How does a small helical protein grip a stretch of β-strands where oily side chains lie among arginines and lysines? It must cover the nonpolar patches while leaving the charges in reach of water or a partner. That is the problem this site on 3-hydroxydecanoyl-[acyl-carrier-protein] dehydratase poses for a 63-residue minibinder. All structures and outcomes here are computed, and none comes from an experiment.

Target: MTIHTDKHSYSYDELIQCAQGNLFGAGNAQLPLPNMLMIDRIIEINQTGGQYGKGEIIAELDIRPDLWFFDCHFRNDPVMPGCLGLDAMWQLIGFFLGWSGGLGRGRALGCDEVKFSGQVLPENKKIAYHIHMKRIIMRKLVFGIADATMSVDGKQIYEGKGLRVGLFTREQSING

Starting binder: PTEQDIMQFFIIVIEILRPFFYNTNLSPAEDERLEDIIDQGVDVFVREGSFEALRRFLRREAR

Co-folded model of the target and the binder:
Amino acid sequence: MTIHTDKHSYSYDELIQCAQGNLFGAGNAQLPLPNMLMIDRIIEINQTGGQYGKGEIIAELDIRPDLWFFDCHFRNDPVMPGCLGLDAMWQLIGFFLGWSGGLGRGRALGCDEVKFSGQVLPENKKIAYHIHMKRIIMRKLVFGIADATMSVDGKQIYEGKGLRVGLFTREQSING
Amino acid sequence: PTEQDIMQFFIIVIEILRPFFYNTNLSPAEDERLEDIIDQGVDVFVREGSFEALRRFLRREAR
Repeated sequence: MTIHTDKHSYSYDELIQCAQGNLFGAGNAQLPLPNMLMIDRIIEINQTGGQYGKGEIIAELDIRPDLWFFDCHFRNDPVMPGCLGLDAMWQLIGFFLGWSGGLGRGRALGCDEVKFSGQVLPENKKIAYHIHMKRIIMRKLVFGIADATMSVDGKQIYEGKGLRVGLFTREQSING
Repeated sequence: PTEQDIMQFFIIVIEILRPFFYNTNLSPAEDERLEDIIDQGVDVFVREGSFEALRRFLRREAR
């Protein structure tokens, strides 16, 4: 078993290694590549923090006016799509499961609630994500439930509750 | 089971065992029982190839 939990922060280049299958290994959790990758760095990841004491991630995305989604979403009305912030929350939960030693490829399994109470605009500078792990199963199935927030320039604008990600391996897939 | 079947398995487990999954104050014995039930659910599904059998098992064990 490869142990990653002694490492508590990840640079952009290390996140790209994860996206390429080079951090947790082939067939295991990966972040998406650019341009779908919505995370520039992980500031803190641990097994004991967060609102529930079951682990947390703090991560960031730098905002620039030239980001791809400002050019097309929408013409003359640039705003980050809310779904990308939601996806970033799932991206981070999948990362947490792989970092914790879970095997298999990640899939988002839904959420109970997401609220958007503000916008990310081209003049903003930085997004911060905070993921609070709520339950982690690491046996025949690998699965995580978390709550999360997203802030822009220090102001919380998104909240996700009951966000769910599972990992599944080739061993769990049986051809009939 | 196929990869699609395993996706559906996760969904069914979450649906039926929701109160246990979202309870962060379970005792160690209750946590272990939850994990045992999920593992047994995998065995039921592999053996019987039936989501209805899985649902029936999980509903019974969730009591």

Each mutant is made from the current lead, the best design so far, and compared with it. Edits are always in the binder.

## Position 1

Q: P1, at the binder's tip, rests on target I174. Will P1->Y let the binder engage the target more strongly?

A: No, predicted binding is about as strong. Tyrosine touches target G176 instead, apparently trading one peripheral contact for another. The starting design remains the current lead.

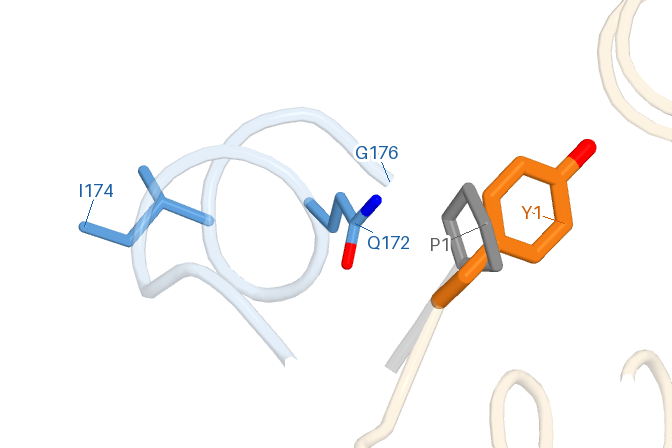
P1->Y near target Q172, I174 and G176, with the old side chain gray, the new one orange and target residues blue. Here and below, any dashes link polar atoms that lie close in one sampled model; the text counts only contacts that most of the models share.

## Position 35

Q: E35, in helix 2, lies against target I137 and forms a salt bridge with R139. What is the expected outcome of E35->A?

A: Probably unchanged binding, so E35 stays. Alanine still touches R139, and binder E32 picks up a salt bridge to it, which may compensate.

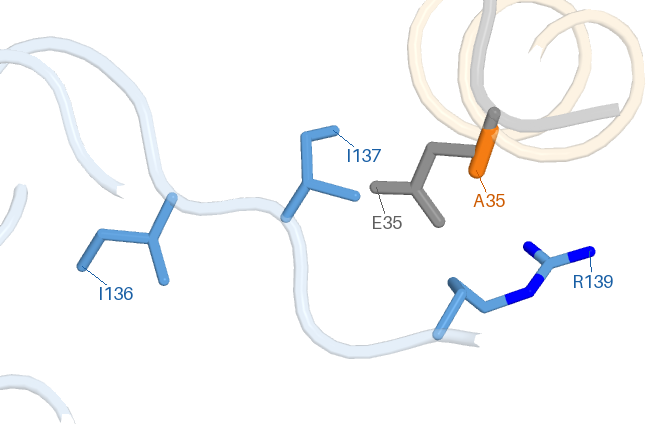
E35->A beside target I137 and R139.

## Position 14

Q: I14, in helix 1, meets target F143 and R164. Does binding survive I14->L intact?

A: Yes, it is predicted to, though without a gain, so I14 stays. Leucine keeps R164 and loses F143, suggesting some tolerance in the fit.

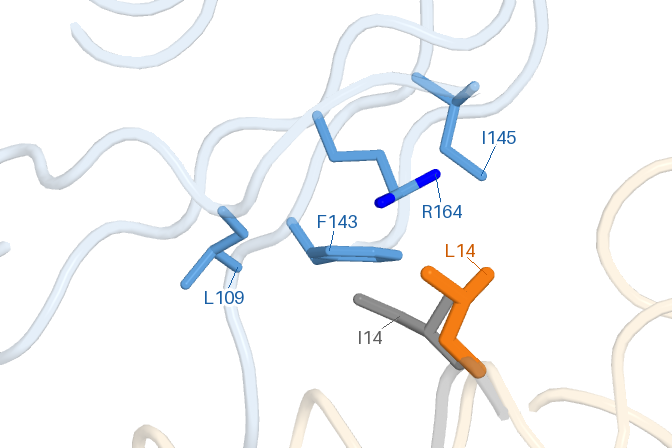
I14->L among target L109, F143, I145 and R164.

## Positions 10 and 20

Q: In helix 1, F10 sits against target L109, L141, F143 and G166, while F20 only grazes R135. Does the mutant with F10->T and F20->W outperform the current lead?

A: Yes, it is predicted to bind better, and both edits carry forward. T10 touches target L109, F143 and F168, while W20 still only grazes R135. Binder Y22 also shifts, losing a hydrogen bond to target R164. A smaller residue at position 10 may let the helix settle, but neither edit can be credited alone.

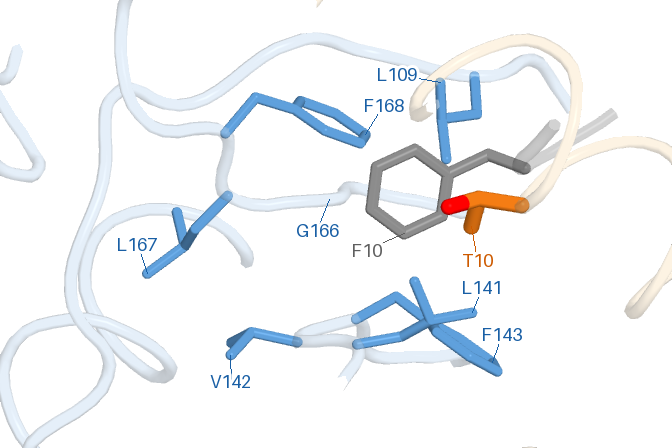
F10->T among target L109, L141, F143 and F168.

## Position 21

Q: F21, near the end of helix 1, contacts target R135, I137, F143 and I145. Would the F21->L mutant bind less well than the current lead?

A: No, it is predicted to bind far better, and it becomes the current lead. Leucine loses I145, keeps the other contacts and restores a backbone hydrogen bond to R135 seen in the starting design. Its smaller hydrophobic side chain probably lets the backbone sit more comfortably against the strand.

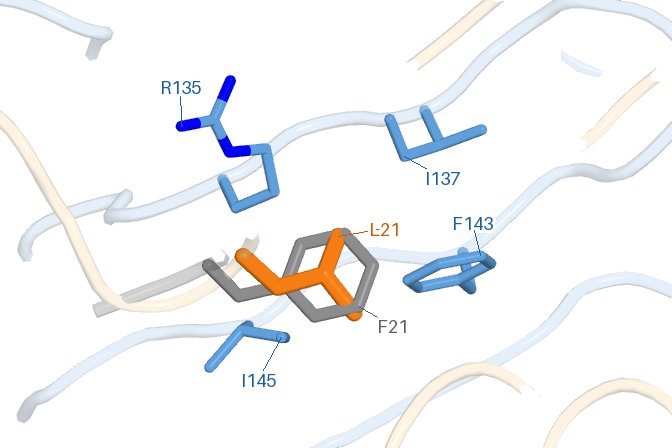
F21->L beside target R135, I137, F143 and I145.

## Positions 14 and 46

Q: I14 touches target F143 and R164, while V46, in helix 2, has no lasting contact. With I14->F and V46->W, does the binder still hold on as well?

A: No, it is modelled to hold on less well, and both edits are dropped. F14 adds target L109 and I145, and W46 brushes S173 and I174. The added contacts do not explain the loss, although either large ring might disturb the fit.

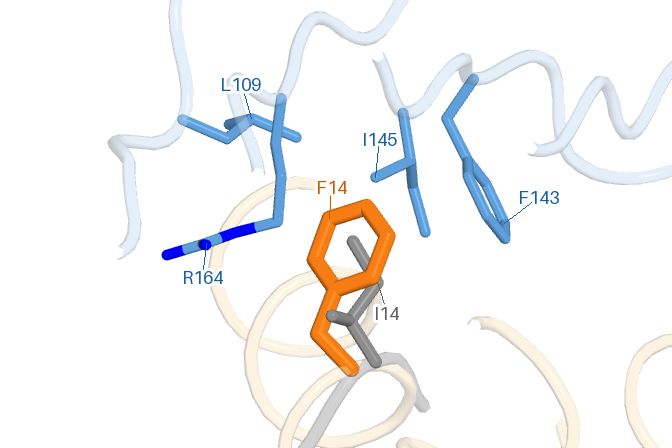
I14->F among target L109, F143, I145 and R164.

## Positions 10 and 43

Q: T10 now rests on target F143 and F168, and D43, in helix 2, pairs with target K140. Will T10->L with D43->Q engage the target more strongly?

A: No, predicted binding is weaker, and neither edit is kept. Leucine adds target L109 and L141, but glutamine loses the salt bridge, and binder D39 loses its hydrogen bond to the K140 backbone. Added bulk, lost charge or both could be responsible.

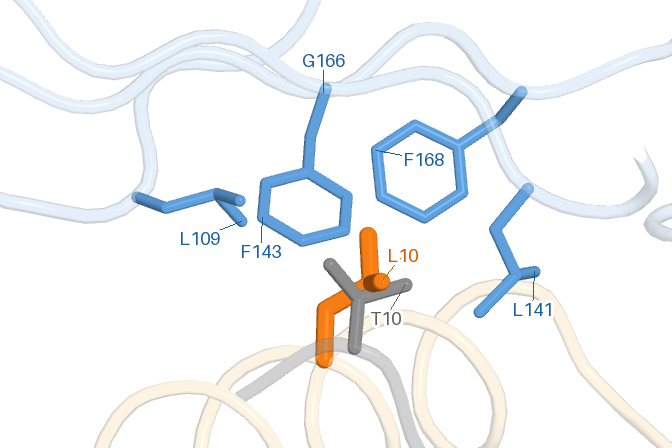
T10->L among target L109, L141, F143 and F168.

## Position 11

Q: I11, in helix 1, scarcely reaches target L109. What outcome is expected from I11->E?

A: Probably unchanged binding, so I11 stays. Glutamate leans on L109, perhaps using its methylene groups while its charge remains in water.

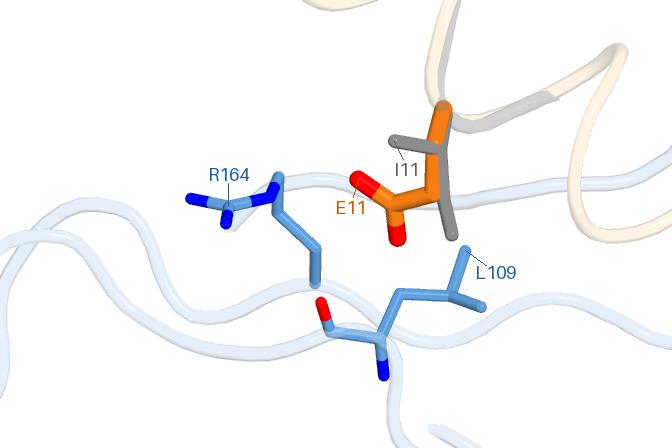
I11->E near target L109 and R164.

## Position 9

Q: F9, in helix 1, lies against target L141. Does binding survive F9->V intact?

A: Yes, and it is predicted to improve, making this mutant the current lead. Valine keeps the L141 contact, and binder V13 now reaches L141 too. Removing the ring probably lets this part of the helix nestle closer.

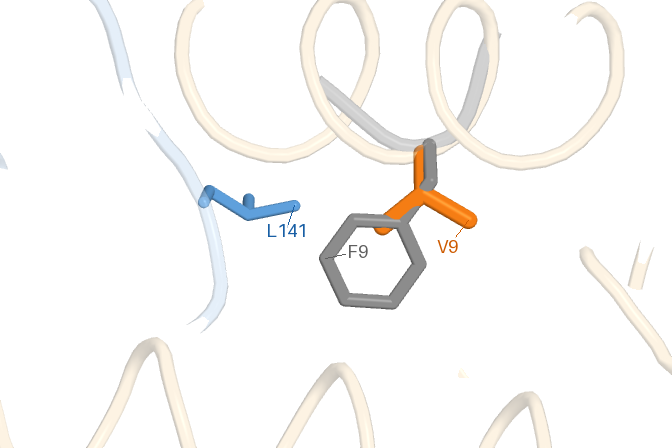
F9->V beside target L141.

## Positions 31 and 35

Q: In helix 2, D31 forms a salt bridge with target R135, while E35 pairs with R139 and touches I137. Does D31->L with E35->M outperform the current lead?

A: No, their computed binding is alike, and neither edit is kept. L31 lies against R135 and M35 against R139. Nonpolar contact along the arginines may offset the lost salt bridges.

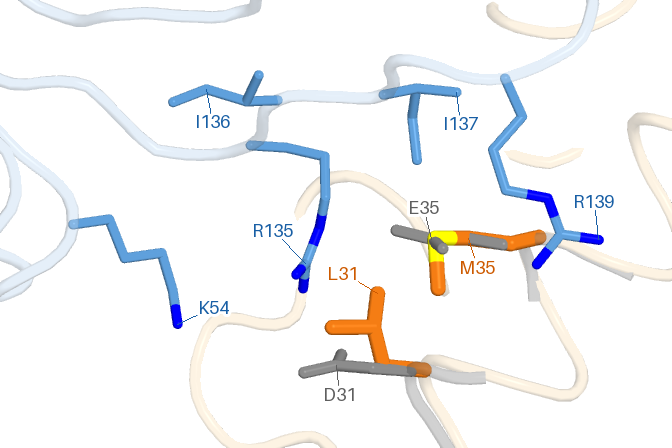
E35->M and D31->L near target R135, I137 and R139.

## Positions 35 and 38

Q: E35 meets target I137 and R139, and I38, a turn further along, covers I137 and L141. Would E35->Y with I38->Y bind less well?

A: Yes, far less well in the prediction, so both are discarded. Y35 gives up the salt bridge and hydrogen-bonds to target R135, while Y38 trades L141 for R139. Since position 35 tolerates alanine and methionine, a poorly fitting Y38 is the likelier cause, though it is not tested alone.

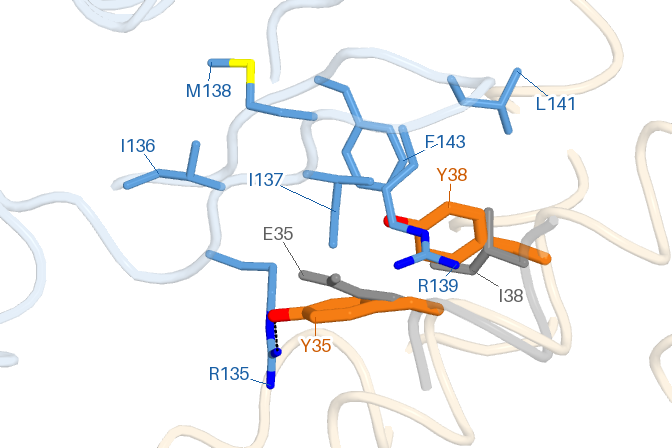
E35->Y and I38->Y near target R135, I137, R139 and L141.

## Position 6

Q: I6, early in helix 1, leans on target F168. Does the I6->M mutant hold on as well as before?

A: Yes, just as well in the model, and I6 stays. Methionine keeps F168, and binder E3 gains salt bridges to target R107 and R170. These may be too exposed to water to add much.

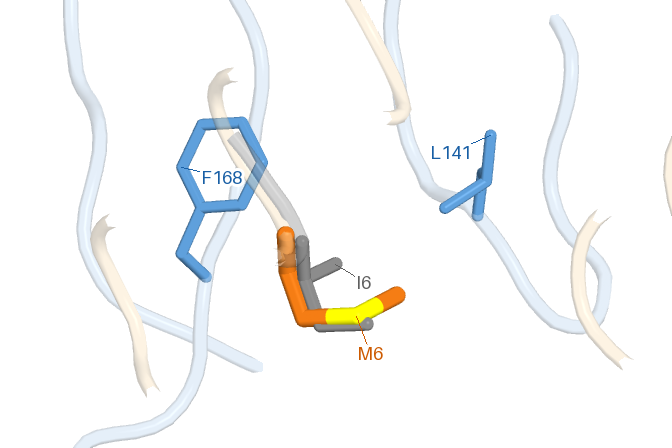
I6->M near target L141 and F168.

## Positions 32 and 56

Q: E32, in helix 2, pairs with target R139, while R56, in helix 3, makes no stable contact. Will E32->Q with R56->E strengthen the binder's grip?

A: No, the predicted grip is about the same, and the current lead stands. Q32 only skims R139, and E56 finds no partner. Neighbouring binder acids probably suffice for that arginine.

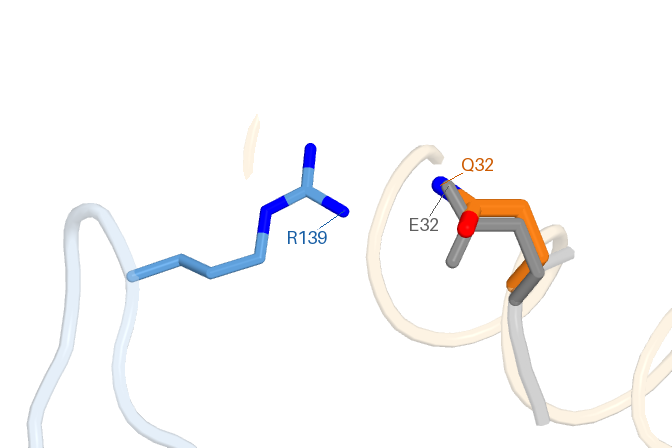
E32->Q beside target R139.

## Position 3

Q: E3, at the start of helix 1, touches target F168. What is the expected effect of E3->V?

A: Probably unchanged binding, so E3 stays. Valine touches target F168 and R170, suggesting that this edge position needs no charge.

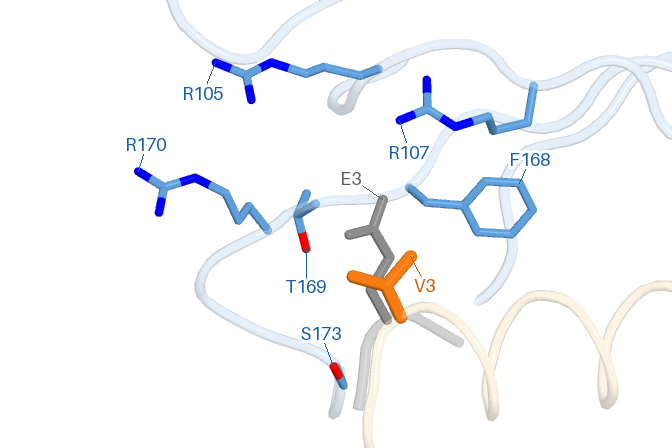
E3->V near target R107, F168 and R170.

## Positions 18 and 24

Q: R18, in helix 1, pairs with target D112 but lies near the positive R164. T24, in the following loop, touches target Y52, K54 and K134. Does binding survive R18->A with T24->P?

A: Yes, predicted binding is intact but no better, so neither is kept. A18 loses contact, and P24 retains only Y52. Losing an attraction and a repulsion together may roughly cancel.

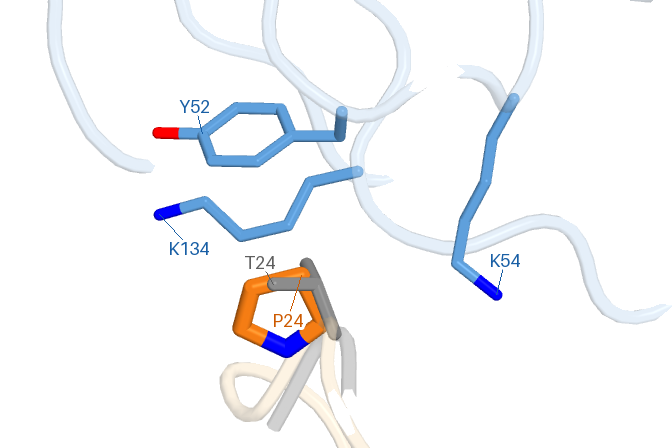
T24->P beside target Y52, K54 and K134.

## Positions 8 and 31

Q: Q8, in helix 1, has no regular target partner, and D31 pairs with target R135. Does Q8->E with D31->E outperform the current lead?

A: No, they are predicted to perform alike, and the current lead stands. E8 remains unpaired, while the longer E31 bridges to both target K54 and R135. The cost of shedding water may absorb any gain.

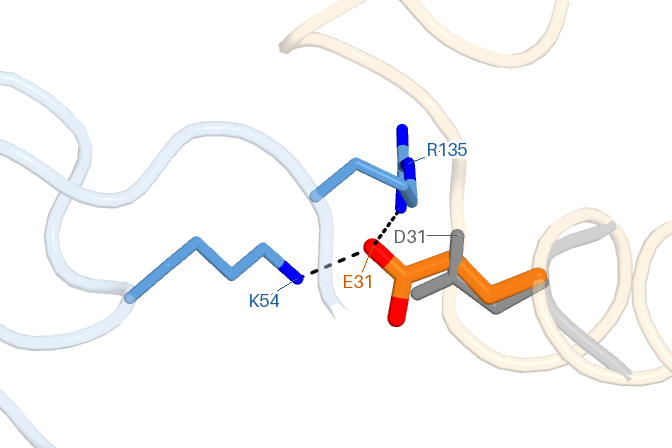
D31->E near target K54 and R135.

## Position 13

Q: V13, in helix 1, contacts target L141 and F143. Would the V13->T mutant bind less well?

A: No, it is expected to bind about as well, and V13 stays. Threonine keeps L141 but loses F143. Its valine-like shape may explain the tolerance.

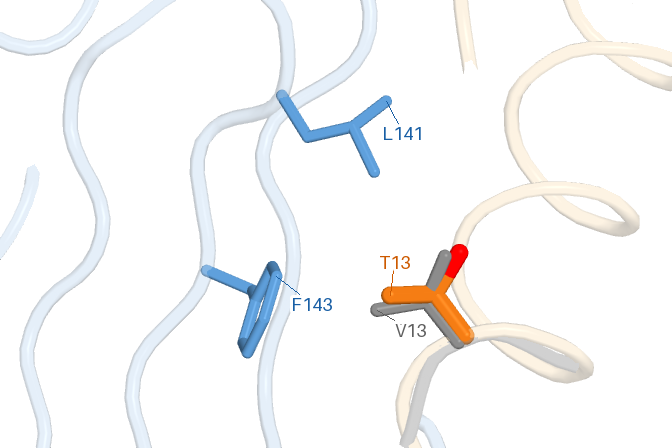
V13->T beside target L141 and F143.

## Positions 40 and 56

Q: Neither Q40, in helix 2, nor R56 keeps contact with the target. With Q40->E and R56->A, does the binder hold on as well?

A: Yes, just as well by prediction, and neither edit is kept. Both new residues also lack steady contacts, which likely explains the result.

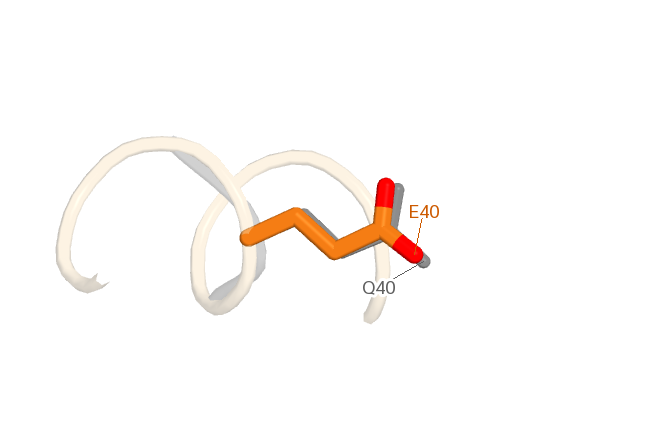
Q40->E, with no target residue close enough to draw.

## Position 11 again

Q: I11 lies at the fringe of target L109. Will I11->L let the binder engage more strongly?

A: No, modelled binding is about as strong, so I11 stays. Leucine settles against L109, as glutamate does, suggesting that this contact matters little.

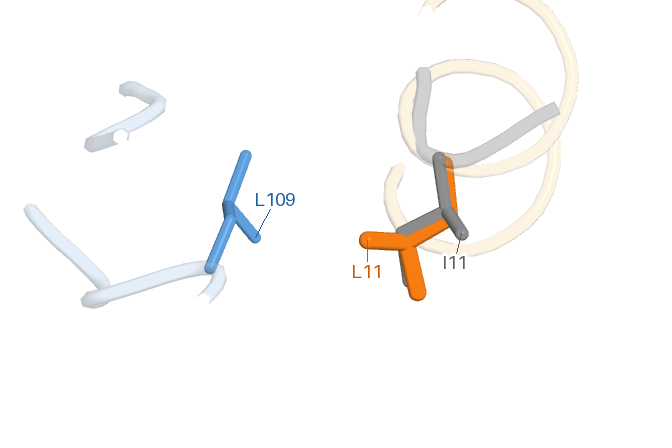
I11->L beside target L109.

## The resulting design

The best design overall carries F9->V, F10->T, F20->W and F21->L. It is predicted to bind far better than the start, with a confidently modelled interface.

Final binder: PTEQDIMQVTIIVIEILRPWLYNTNLSPAEDERLEDIIDQGVDVFVREGSFEALRRFLRREAR

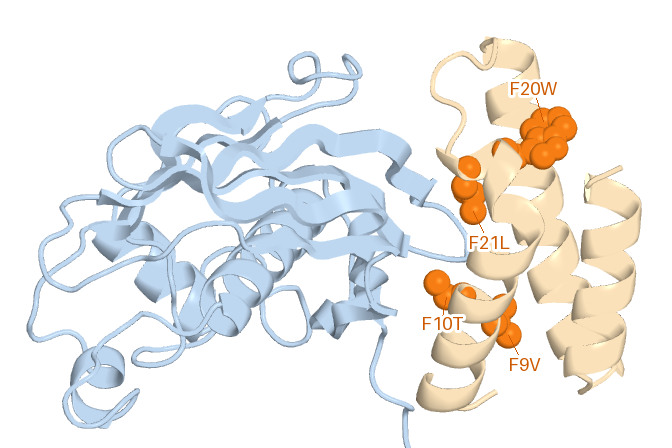
The final complex, with the target pale blue, the binder pale orange and side chains that differ from the start as orange spheres.

What does this target want? The predictions favor compact, mostly nonpolar side chains over target I137, L141, F143 and F168. Leucine at binder position 21 and valine at 9 are the clearest cases, each beating phenylalanine as a single edit. T10 is supported only together with W20. Binder I6, M7, V13, I14, I38 and V42 complete this face.

Polar contacts surround it in the model. Binder W20, L21 and N23 make backbone hydrogen bonds to target R135, and binder Y22 hydrogen-bonds to target D112. The acids of helix 2 face target R135, R139 and K140. Those at positions 31, 32 and 35 appear replaceable, whereas D43 is safer kept, since the mutant lacking it fares worse, albeit with a second edit.

The predictions argue against adding bulk at positions 10, 14 and especially 38, though each warning comes from a paired edit. Extra salt bridges at the rim bring no predicted gain, so a close fit of modest side chains appears to matter more here than additional contacts.